Student: What surface of the target does this binder cover?

Tutor: A patch of strands and neighbouring loops, mixing hydrophobic and charged side chains, on DNA polymerase Ligase (LigD) from Nocardioides psychrotolerans. Every structure here, and every gain, loss or tie, is a computational estimate rather than a measurement.

Student: The target sequence is: MGQHGAVSVRPVFVLHEHHRPRHHFDLRLEEHGVLRSWAVPKGLPTSSQHDRLAVAVDDHDLDHATYTDEHKEIADHGWWELLDRTDKRSLIELHGTAGARRYALIDTGRDWLVHLTKEQP

The starting antibody Fv, numbered sequentially along each chain, is: VH: QVQLQQSGPELVKPGASVKMSCKASGYIFKYSHMGWVKQRTGQGLEWIGEINPYRGNTYYNEKFKDKATLTADKSSNTAYMQLSSLTSEDSAVYFCARMLVPAEEDEAYWGQGTTVTVSS VL: DIELTQSPASLSASVGETVTITCRASGNIKNSLAWYQQKQGKSPQLLVYKASNLADGVPSRFSGSGSGTQYSLKINSLQPEDFGSYYCQHLYNWPPFTFGGGTKLEIK

Modelled complex:
């Protein structure tokens, strides 16, 4: 019988906080050997009533997940899980320092949105 | 504080082209779409199009797709609009505007306008 | 493309009166509607976003309401500085993000 330990890898996420050129955040998700990245100028949503703009930006190498400098710090980090995916929408769960939160990443074609889902773990 | 500073007035002849600028400060230019709006004297506002400065992709109102060309320079925080094949119908004030963020709000910022006068 | 029909096109009122301007969309825009004020010779200024939220610094005598295809801007107790032109704009889904035809609010 096959063993499936190789499929239990926990992909990392990091939420970087930048203070230059002006205050903003970057969400980075490990997927397919890189950190897929979005600038999220106002950070992740804290209410299911208010989505946040996400600007897809270039991928980063995986070692960037722990990178900091005098203008960049880690606001949150951990691992993430893909719960569901369609052409335009990814339902994800971020397992960060304060626990798990579930979001939808929505590709509108024009921009991305991050939505805090009403249902939470 | 967000500011959008537009280039000065243009007096041009029919058939010519004009390129105007919109220099942004007070926010991260490359992370917001820049829109452009036309207003003829005594008339309402017409949406021309917008540009995503990070990727350079553009979206146009069909009325303006053969008239206006939008570009952006991330390094100088400046958006540009070129109008071609000018006629008297192109005489107007043209505004740049930082587009509303669909997720949150809450602020729209407009430049002061660039007046284009097309005369022979 | 979503079209916005704004009414009335012009309106005369006295200081202290309450007025209502309407904006009808040709399709459901799910509250993705902004209201702007434009004074003669100036750039438009945001009053209301997402149909009902007042922009920072806007007096509470302004209010936005509506849903679906029907939206309104109400101005209670008009002040002298409220006279000018008003425009609605939709920001729903995909461009073009069109404007209503405008309402010119004049002193009676």
């Amino acid at each position: 019988m096959g063993q499936h330990g190789a499929v239990s890898v926990r992909p990392v996420f990091v939420l970087h906080e930048h203070h230059r050129p002006r205050h903003h955040f970057d969400l980075r998700l490990e997927e397919h050997g890189v950190l897929r990245s979005w600038a999220v100028p106002k950070g992740l949503p804290t209410s299911s009533q208010h989505d946040r703009l996400a600007v897809a930006v270039d991928d980063h190498d995986l070692d960037h997940a722990t990178y900091t400098d005098e203008h960049k710090e880690i606001a949150d980090h951990g691992w993430w899980e893909l719960l569901d995916r369609t052409d335009k929408r990814s339902l994800i769960e971020l397992h960060g320092t304060a626990g798990a939160r579930r979001y939808a990443l929505i590709d509108t074609g024009r921009d991305w949105l991050v939505h805090l889902t009403k249902e939470q773990p | 504080q967000v500011q959008l500073q537009q280039s000065g007035p243009e007096l041009v002849k029919p058939g010519a082209s004009v390129k105007m600028s919109c220099k942004a400060s007070g926010y991260i230019f490359k992370y917001s779409h820049m829109g452009w709006v036309k207003q003829r004297t005594g008339q309402g506002l017409e949406w021309i199009g917008e540009i995503n400065p990070y990727r350079g992709n553009t979206y146009y109102n069909e009325k303006f797709k053969d008239k206006a060309t939008l570009t952006a320079d991330k390094s100088s925080n400046t958006a540009y609009m070129q109008l071609s094949s000018l006629t008297s119908e192109d005489s107007a004030v043209y505004f740049c505007a930082r587009m509303l963020v669909p997720a949150e709000e809450d602020e729209a910022y407009w430049g002061q306008g660039t007046t284009v006068t097309v005369s022979s | 493309d979503i079209e916005l029909t704004q009414s009335p096109a012009s309106l005369s009122a006295s200081v202290g009166e309450t007025v209502t301007i309407t904006c009808r969309a040709s399709g459901n825009i799910k509250n993705s509607l902004a209201w702007y004020q434009q004074k003669q010779g100036k750039s438009p200024q945001l009053l209301v976003y997402k149909a009902s939220n007042l922009a920072d610094g806007v007096p509470s005598r302004f209010s936005g309401s509506g849903s679906g295809t029907q939206y309104s801007l109400k101005i209670n107790s008009l002040q002298p500085e409220d006279f000018g032109s008003y425009y609605c704009q939709h920001l729903y889904n995909w461009p073009p993000f069109t404007f209503g035809g405008g309402t010119k609010l004049e002193i009676k």

What happens with heavy Tyr31→His plus light Trp94→Tyr?

Tutor: Predicted binding is reduced relative to the start, our running best. These edits put smaller rings in CDR-H1 and CDR-L3, but neither design has a reliable pose, so contacts offer no explanation.

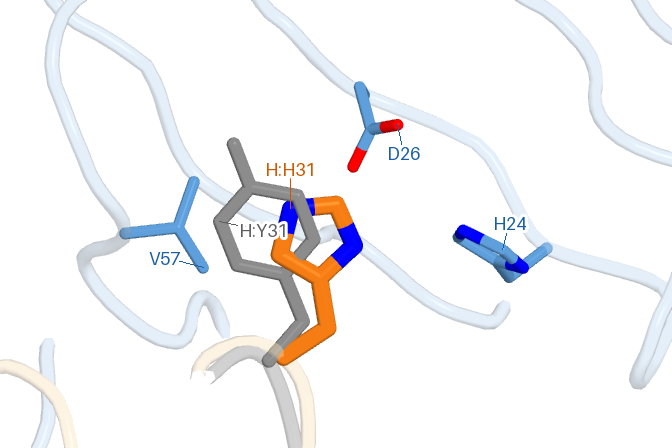
Heavy Tyr31→His with target His24, Asp26 and Val57, the old binder laid onto the new pose; old side chains are gray, new ones orange and target residues blue. These views use one predicted model apiece and draw its polar contacts as dashes; the text follows the consensus of the predictions, so the two can differ.

Student: What about heavy Tyr59→Phe with heavy Met99→Glu?

Tutor: This candidate scores below the running best. CDR-H2 loses a hydroxyl and CDR-H3 gains a charge, with the placement on the target still uncertain.

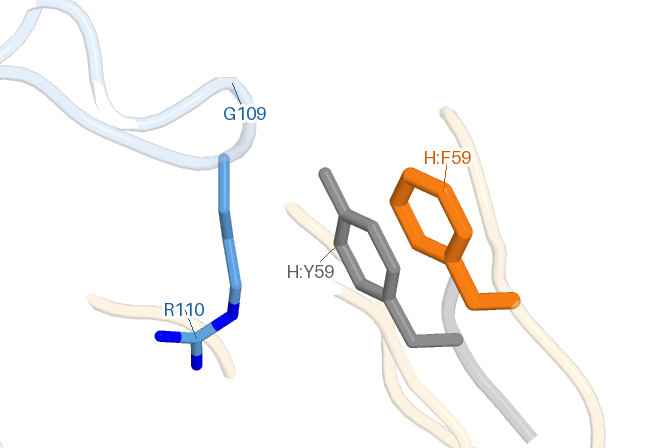
Heavy Tyr59→Phe with target Gly109 and Arg110.

Student: And heavy His33→Tyr alone?

Tutor: The modelled interaction gets weaker. The larger ring in CDR-H1 brings no dependable pose, so the cause is unclear.

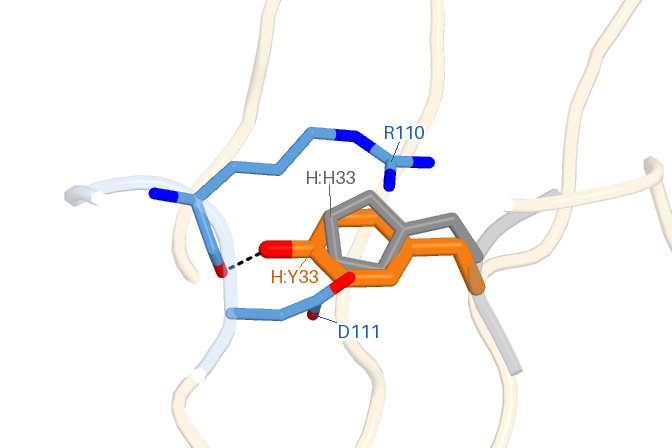
Heavy His33→Tyr with target Arg110 and Asp111.

Student: How does heavy Tyr31→Phe fare with heavy Asp106→Glu?

Tutor: The pair is predicted to be deleterious. Removing a CDR-H1 hydroxyl and lengthening a CDR-H3 acid are both conservative, but the pose stays unresolved and their effects cannot be separated.

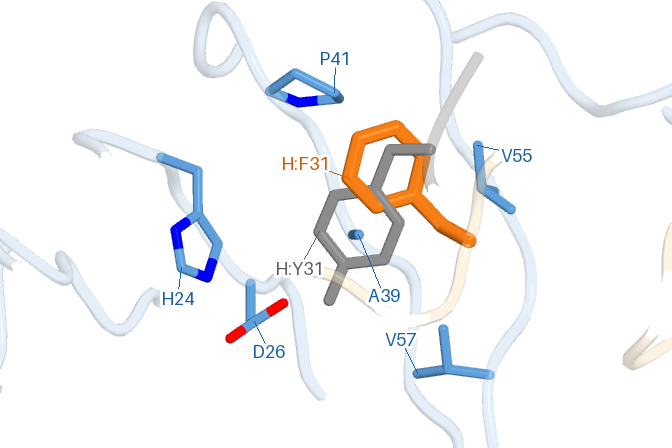
Heavy Tyr31→Phe with target His24, Ala39, Pro41 and Val55.

Student: Suppose we take heavy Tyr27→Asp and heavy Tyr59→Gly?

Tutor: Predicted binding is essentially unchanged, and the start stays. Rings disappear from CDR-H1 and CDR-H2, though a tie between poorly placed designs says little about either position.

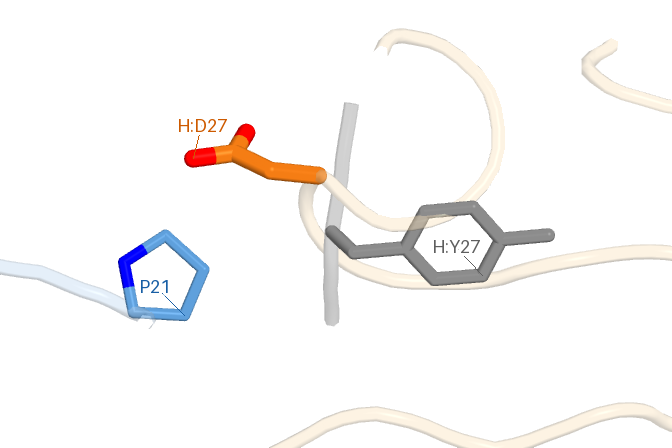
Heavy Tyr27→Asp with target Pro21, the old binder laid onto the new pose.

Student: What does heavy Tyr31→Asn do?

Tutor: It scores below the running best. A small amide replaces the aromatic ring, and again no trustworthy contacts tell us why that costs something.

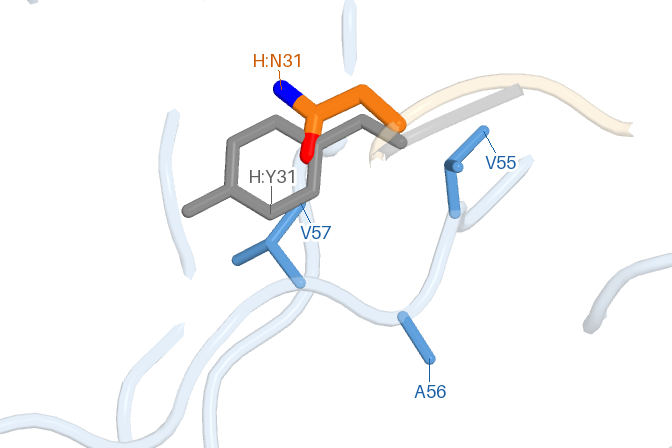
Heavy Tyr31→Asn with target Val55, Ala56 and Val57, the old binder laid onto the new pose.

Student: And heavy Ile28→Asp with heavy Ala103→Glu?

Tutor: Predicted binding is reduced. Acids replace nonpolar side chains in CDR-H1 and CDR-H3, and the binder still has no well-defined position.

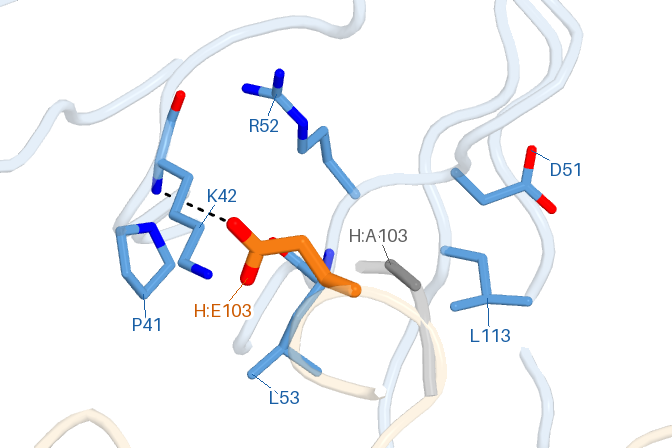
Heavy Ala103→Glu with target Lys42, Arg52, Leu53 and Leu113.

Student: What about heavy Ser32→Tyr?

Tutor: Predicted binding is greatly improved, and this candidate becomes the running best. A confident pose emerges, with the new CDR-H1 ring resting against target Pro41 and Leu53. Serine is small and polar, whereas tyrosine offers these hydrocarbon side chains a broad face, which plausibly anchors the loop.

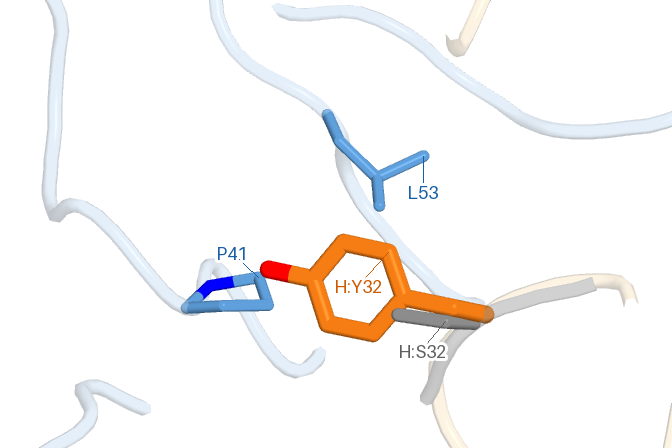
Heavy Ser32→Tyr with target Pro41 and Leu53.

Student: Keeping that tyrosine, what follows from heavy Ile28→Arg and light Asn93→Asp?

Tutor: The modelled interaction gets much weaker. In the running best, heavy Ile28 lies against target Pro21, Arg22 and His24, while light Asn93 in CDR-L3 only grazes target Arg110. After the edits, no reliable pose remains. An arginine beside target Arg22 could be repelled, but either edit might be responsible.

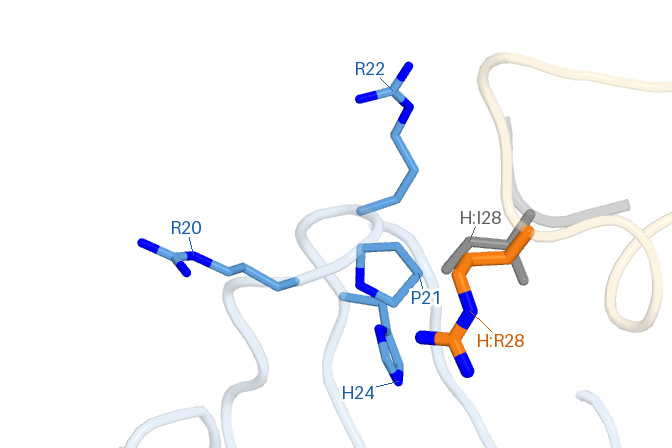
Heavy Ile28→Arg with target Arg20, Pro21, Arg22 and His24.

Student: How about heavy Ile28→Thr with heavy Val101→Tyr?

Tutor: That scores far below the running best. Heavy Thr28 gives up the isoleucine's packing and just brushes target Arg22. In CDR-H3, heavy Tyr101 keeps the valine's contact with target Leu53 and also reaches Arg110 and Asp111.

Hydrogen bonds form from heavy Tyr31 to target His24, and from heavy Arg55 to the backbone of target Val57. Meanwhile heavy His33 switches its hydrogen bond to the backbone of target Arg110, and heavy Tyr59 and light Trp94 leave that arginine. The new contacts apparently fail to repay the lost packing, though neither edit is isolated.

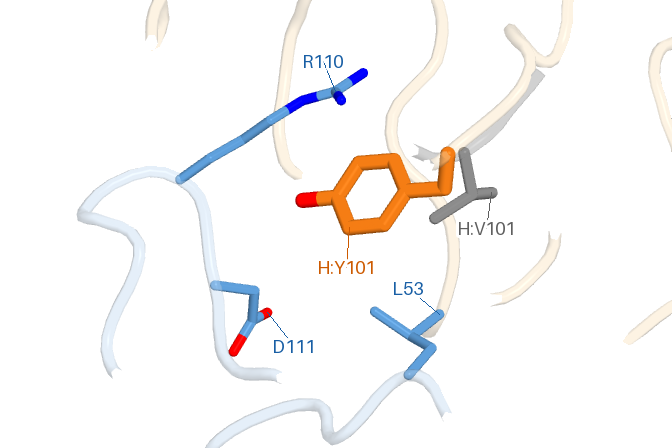
Heavy Val101→Tyr with target Leu53, Arg110 and Asp111.

Student: And heavy Tyr27→Asn?

Tutor: It is predicted to be strongly deleterious. The tyrosine hardly meets target Arg22, and the asparagine packs against Pro21, but the pose shifts. Heavy Ile28 loses target Pro21, Arg22 and His24, while heavy Glu107 gains a salt bridge to Arg22. In this pose the tyrosine may support CDR-H1 so that its neighbour can pack.

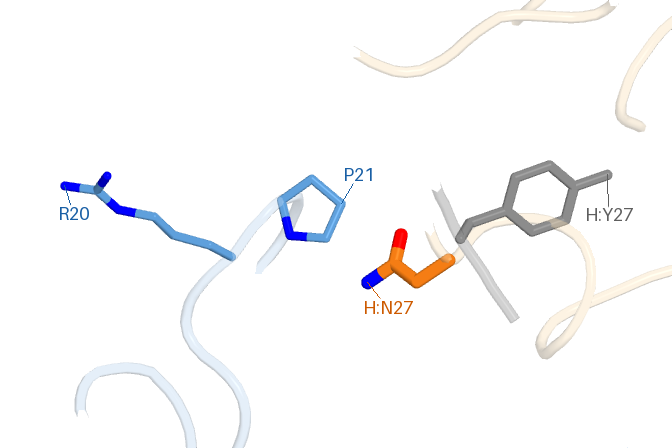
Heavy Tyr27→Asn with target Arg20 and Pro21, the old binder laid onto the new pose.

Student: What does heavy Tyr54→Arg do?

Tutor: Predicted binding is reduced. This CDR-H2 position trades ring packing on target Val57 for a hydrogen bond to the backbone of Ala56, and heavy Tyr59 loses contact with target Arg110. An aromatic face probably suits the valine better than a flexible, charged chain.

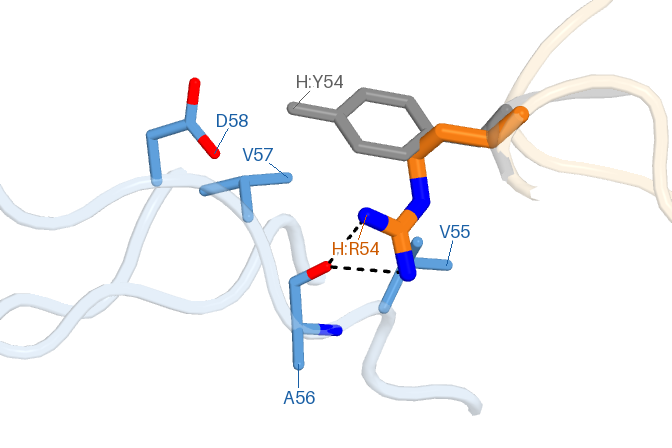
Heavy Tyr54→Arg with target Val55, Ala56, Val57 and Asp58.

Student: And heavy Gly26→Arg together with heavy Tyr54→Phe?

Tutor: The modelled interaction gets weaker. Heavy position 26 in CDR-H1 skims target Arg22 before and after, and the phenylalanine still covers target Val57, so contacts don't explain it. The added charge, the lost glycine flexibility or the missing hydroxyl could each matter.

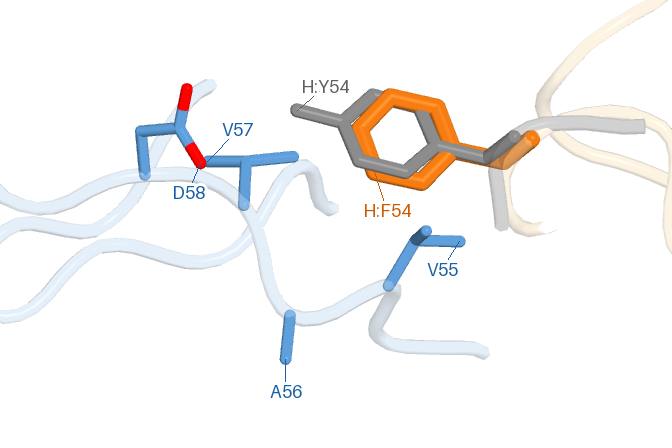
Heavy Tyr54→Phe with target Val55, Ala56, Val57 and Asp58.

Student: What about heavy Asp106→Glu by itself?

Tutor: It is predicted to be neutral, so the running best keeps its aspartate. The longer acid exchanges a salt bridge with target Lys42 for a hydrogen bond to target His50, apparently a fair trade.

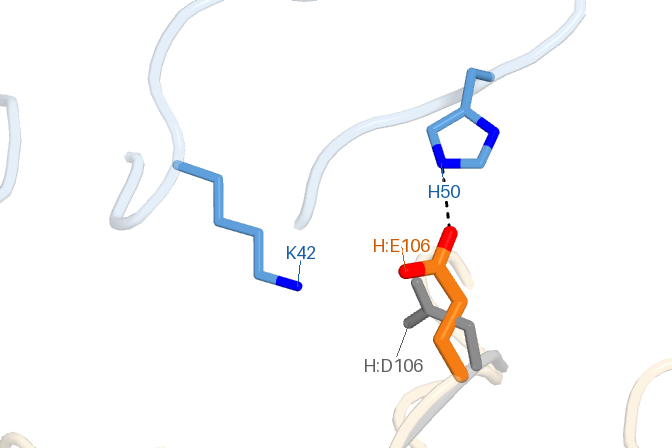
Heavy Asp106→Glu with target Lys42 and His50.

Student: And next door, heavy Glu107→Lys?

Tutor: This candidate scores below the running best. The glutamate forms a salt bridge with target Lys42, whereas the lysine finds no lasting partner. Heavy Pro102 gains contact with target Leu113, but heavy Tyr31 and Tyr32 lose target Pro41, and heavy Tyr59 loses Arg110. Reversing the charge near a target lysine seems to disturb packing well beyond CDR-H3.

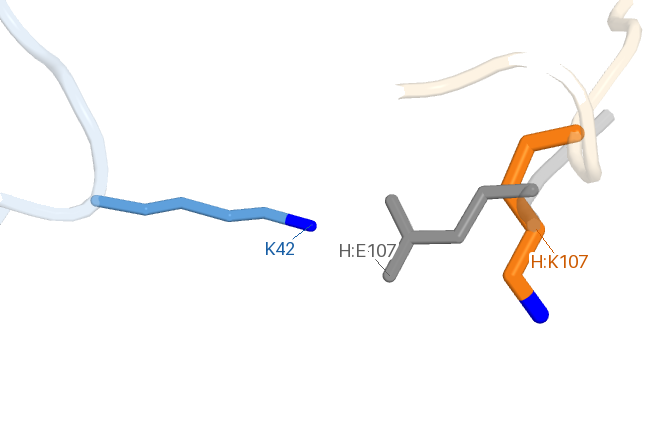
Heavy Glu107→Lys with target Lys42.

Student: How do heavy Tyr31→Arg and heavy Tyr54→His fare?

Tutor: Predicted binding is sharply reduced. Heavy Tyr31 sits against target His24, Ala39, Pro41 and Val55, and heavy Tyr54 against Val57. With both replaced, the model can no longer place the binder confidently. More polar side chains probably suit these largely nonpolar spots poorly, though their shares of the loss are unknown.

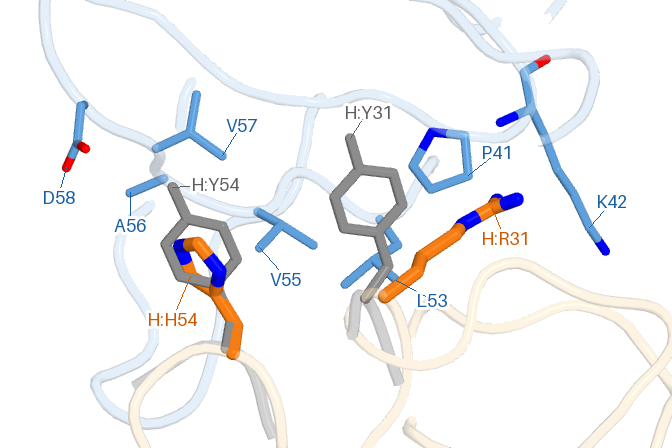
Heavy Tyr31→Arg and Tyr54→His with target Pro41, Val55 and Val57, the variant laid onto the earlier design's pose.

Student: What about heavy Tyr31→Phe with light Pro96→Arg?

Tutor: The modelled interaction gets much stronger, making this the running best. Heavy Phe31 retains the packing on target His24, Ala39, Pro41 and Val55. Light position 96, in CDR-L3, has no persistent target contact with either side chain. Target Arg110 loses its hydrogen bond from heavy His33 and its packing with heavy Tyr59 and light Phe97.

Those contacts don't account for the gain. Phenylalanine may suit the nonpolar patch, or the arginine may reshape its loop. Neither earns sole credit, especially since heavy Phe31 also appears in the earlier, weaker pairing with heavy Glu106, without heavy Tyr32.

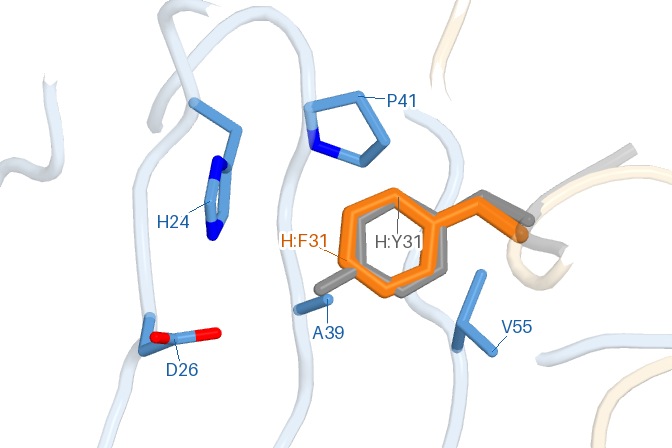
Heavy Tyr31→Phe with target His24, Ala39, Pro41 and Val55.

Student: Which design comes out best overall?

Tutor: The one carrying heavy Ser32→Tyr, heavy Tyr31→Phe and light Pro96→Arg. It scores far above the start and has a confident predicted interface.

Its sequence is: VH: QVQLQQSGPELVKPGASVKMSCKASGYIFKFYHMGWVKQRTGQGLEWIGEINPYRGNTYYNEKFKDKATLTADKSSNTAYMQLSSLTSEDSAVYFCARMLVPAEEDEAYWGQGTTVTVSS VL: DIELTQSPASLSASVGETVTITCRASGNIKNSLAWYQQKQGKSPQLLVYKASNLADGVPSRFSGSGSGTQYSLKINSLQPEDFGSYYCQHLYNWPRFTFGGGTKLEIK

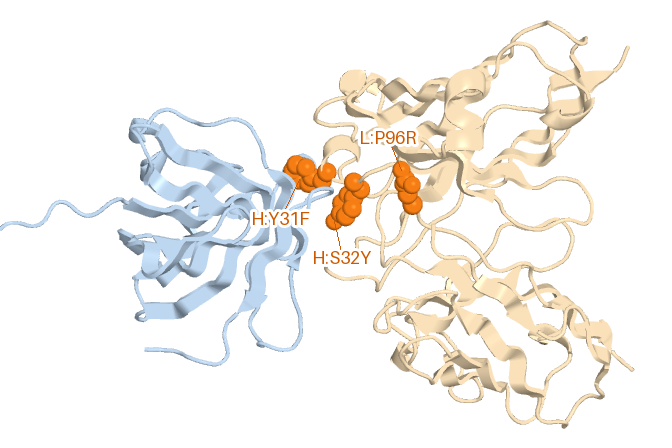
The whole final complex, with the target pale blue, the binder pale orange and side chains that differ from the start as orange spheres.

Student: So what does this target want from a binder?

Tutor: The predictions favor a hydrophobic and aromatic CDR-H1. Heavy Tyr32 on target Pro41 and Leu53 has the clearest support. Beside it, heavy Phe31 covers target His24, Ala39, Pro41 and Val55, and heavy Ile28 meets Pro21, Arg22 and His24, perhaps supported by heavy Tyr27. In CDR-H2 they favor heavy Tyr54, which in the final model packs on target Val57 and hydrogen-bonds to the Asp58 backbone.

Around that packing, they favor complementary charges. Heavy Glu104, Asp106 and Glu107 pair with target Lys42, heavy Glu50 with target Arg110, and heavy Arg55 with target Asp58. Heavy Val101 and Ala103 add nonpolar contact with target Leu53 and Leu113, while heavy His33, heavy Pro102 and light Trp94 lie against target Arg110. Several of these positions are never edited alone, so their roles rest on the model's geometry.

They disfavor a positive charge at heavy 107, asparagine at heavy 27 and arginine at heavy 54. With less certainty, since the evidence comes from paired edits or unsettled poses, they also argue against small polar or charged replacements at heavy 28 and 31.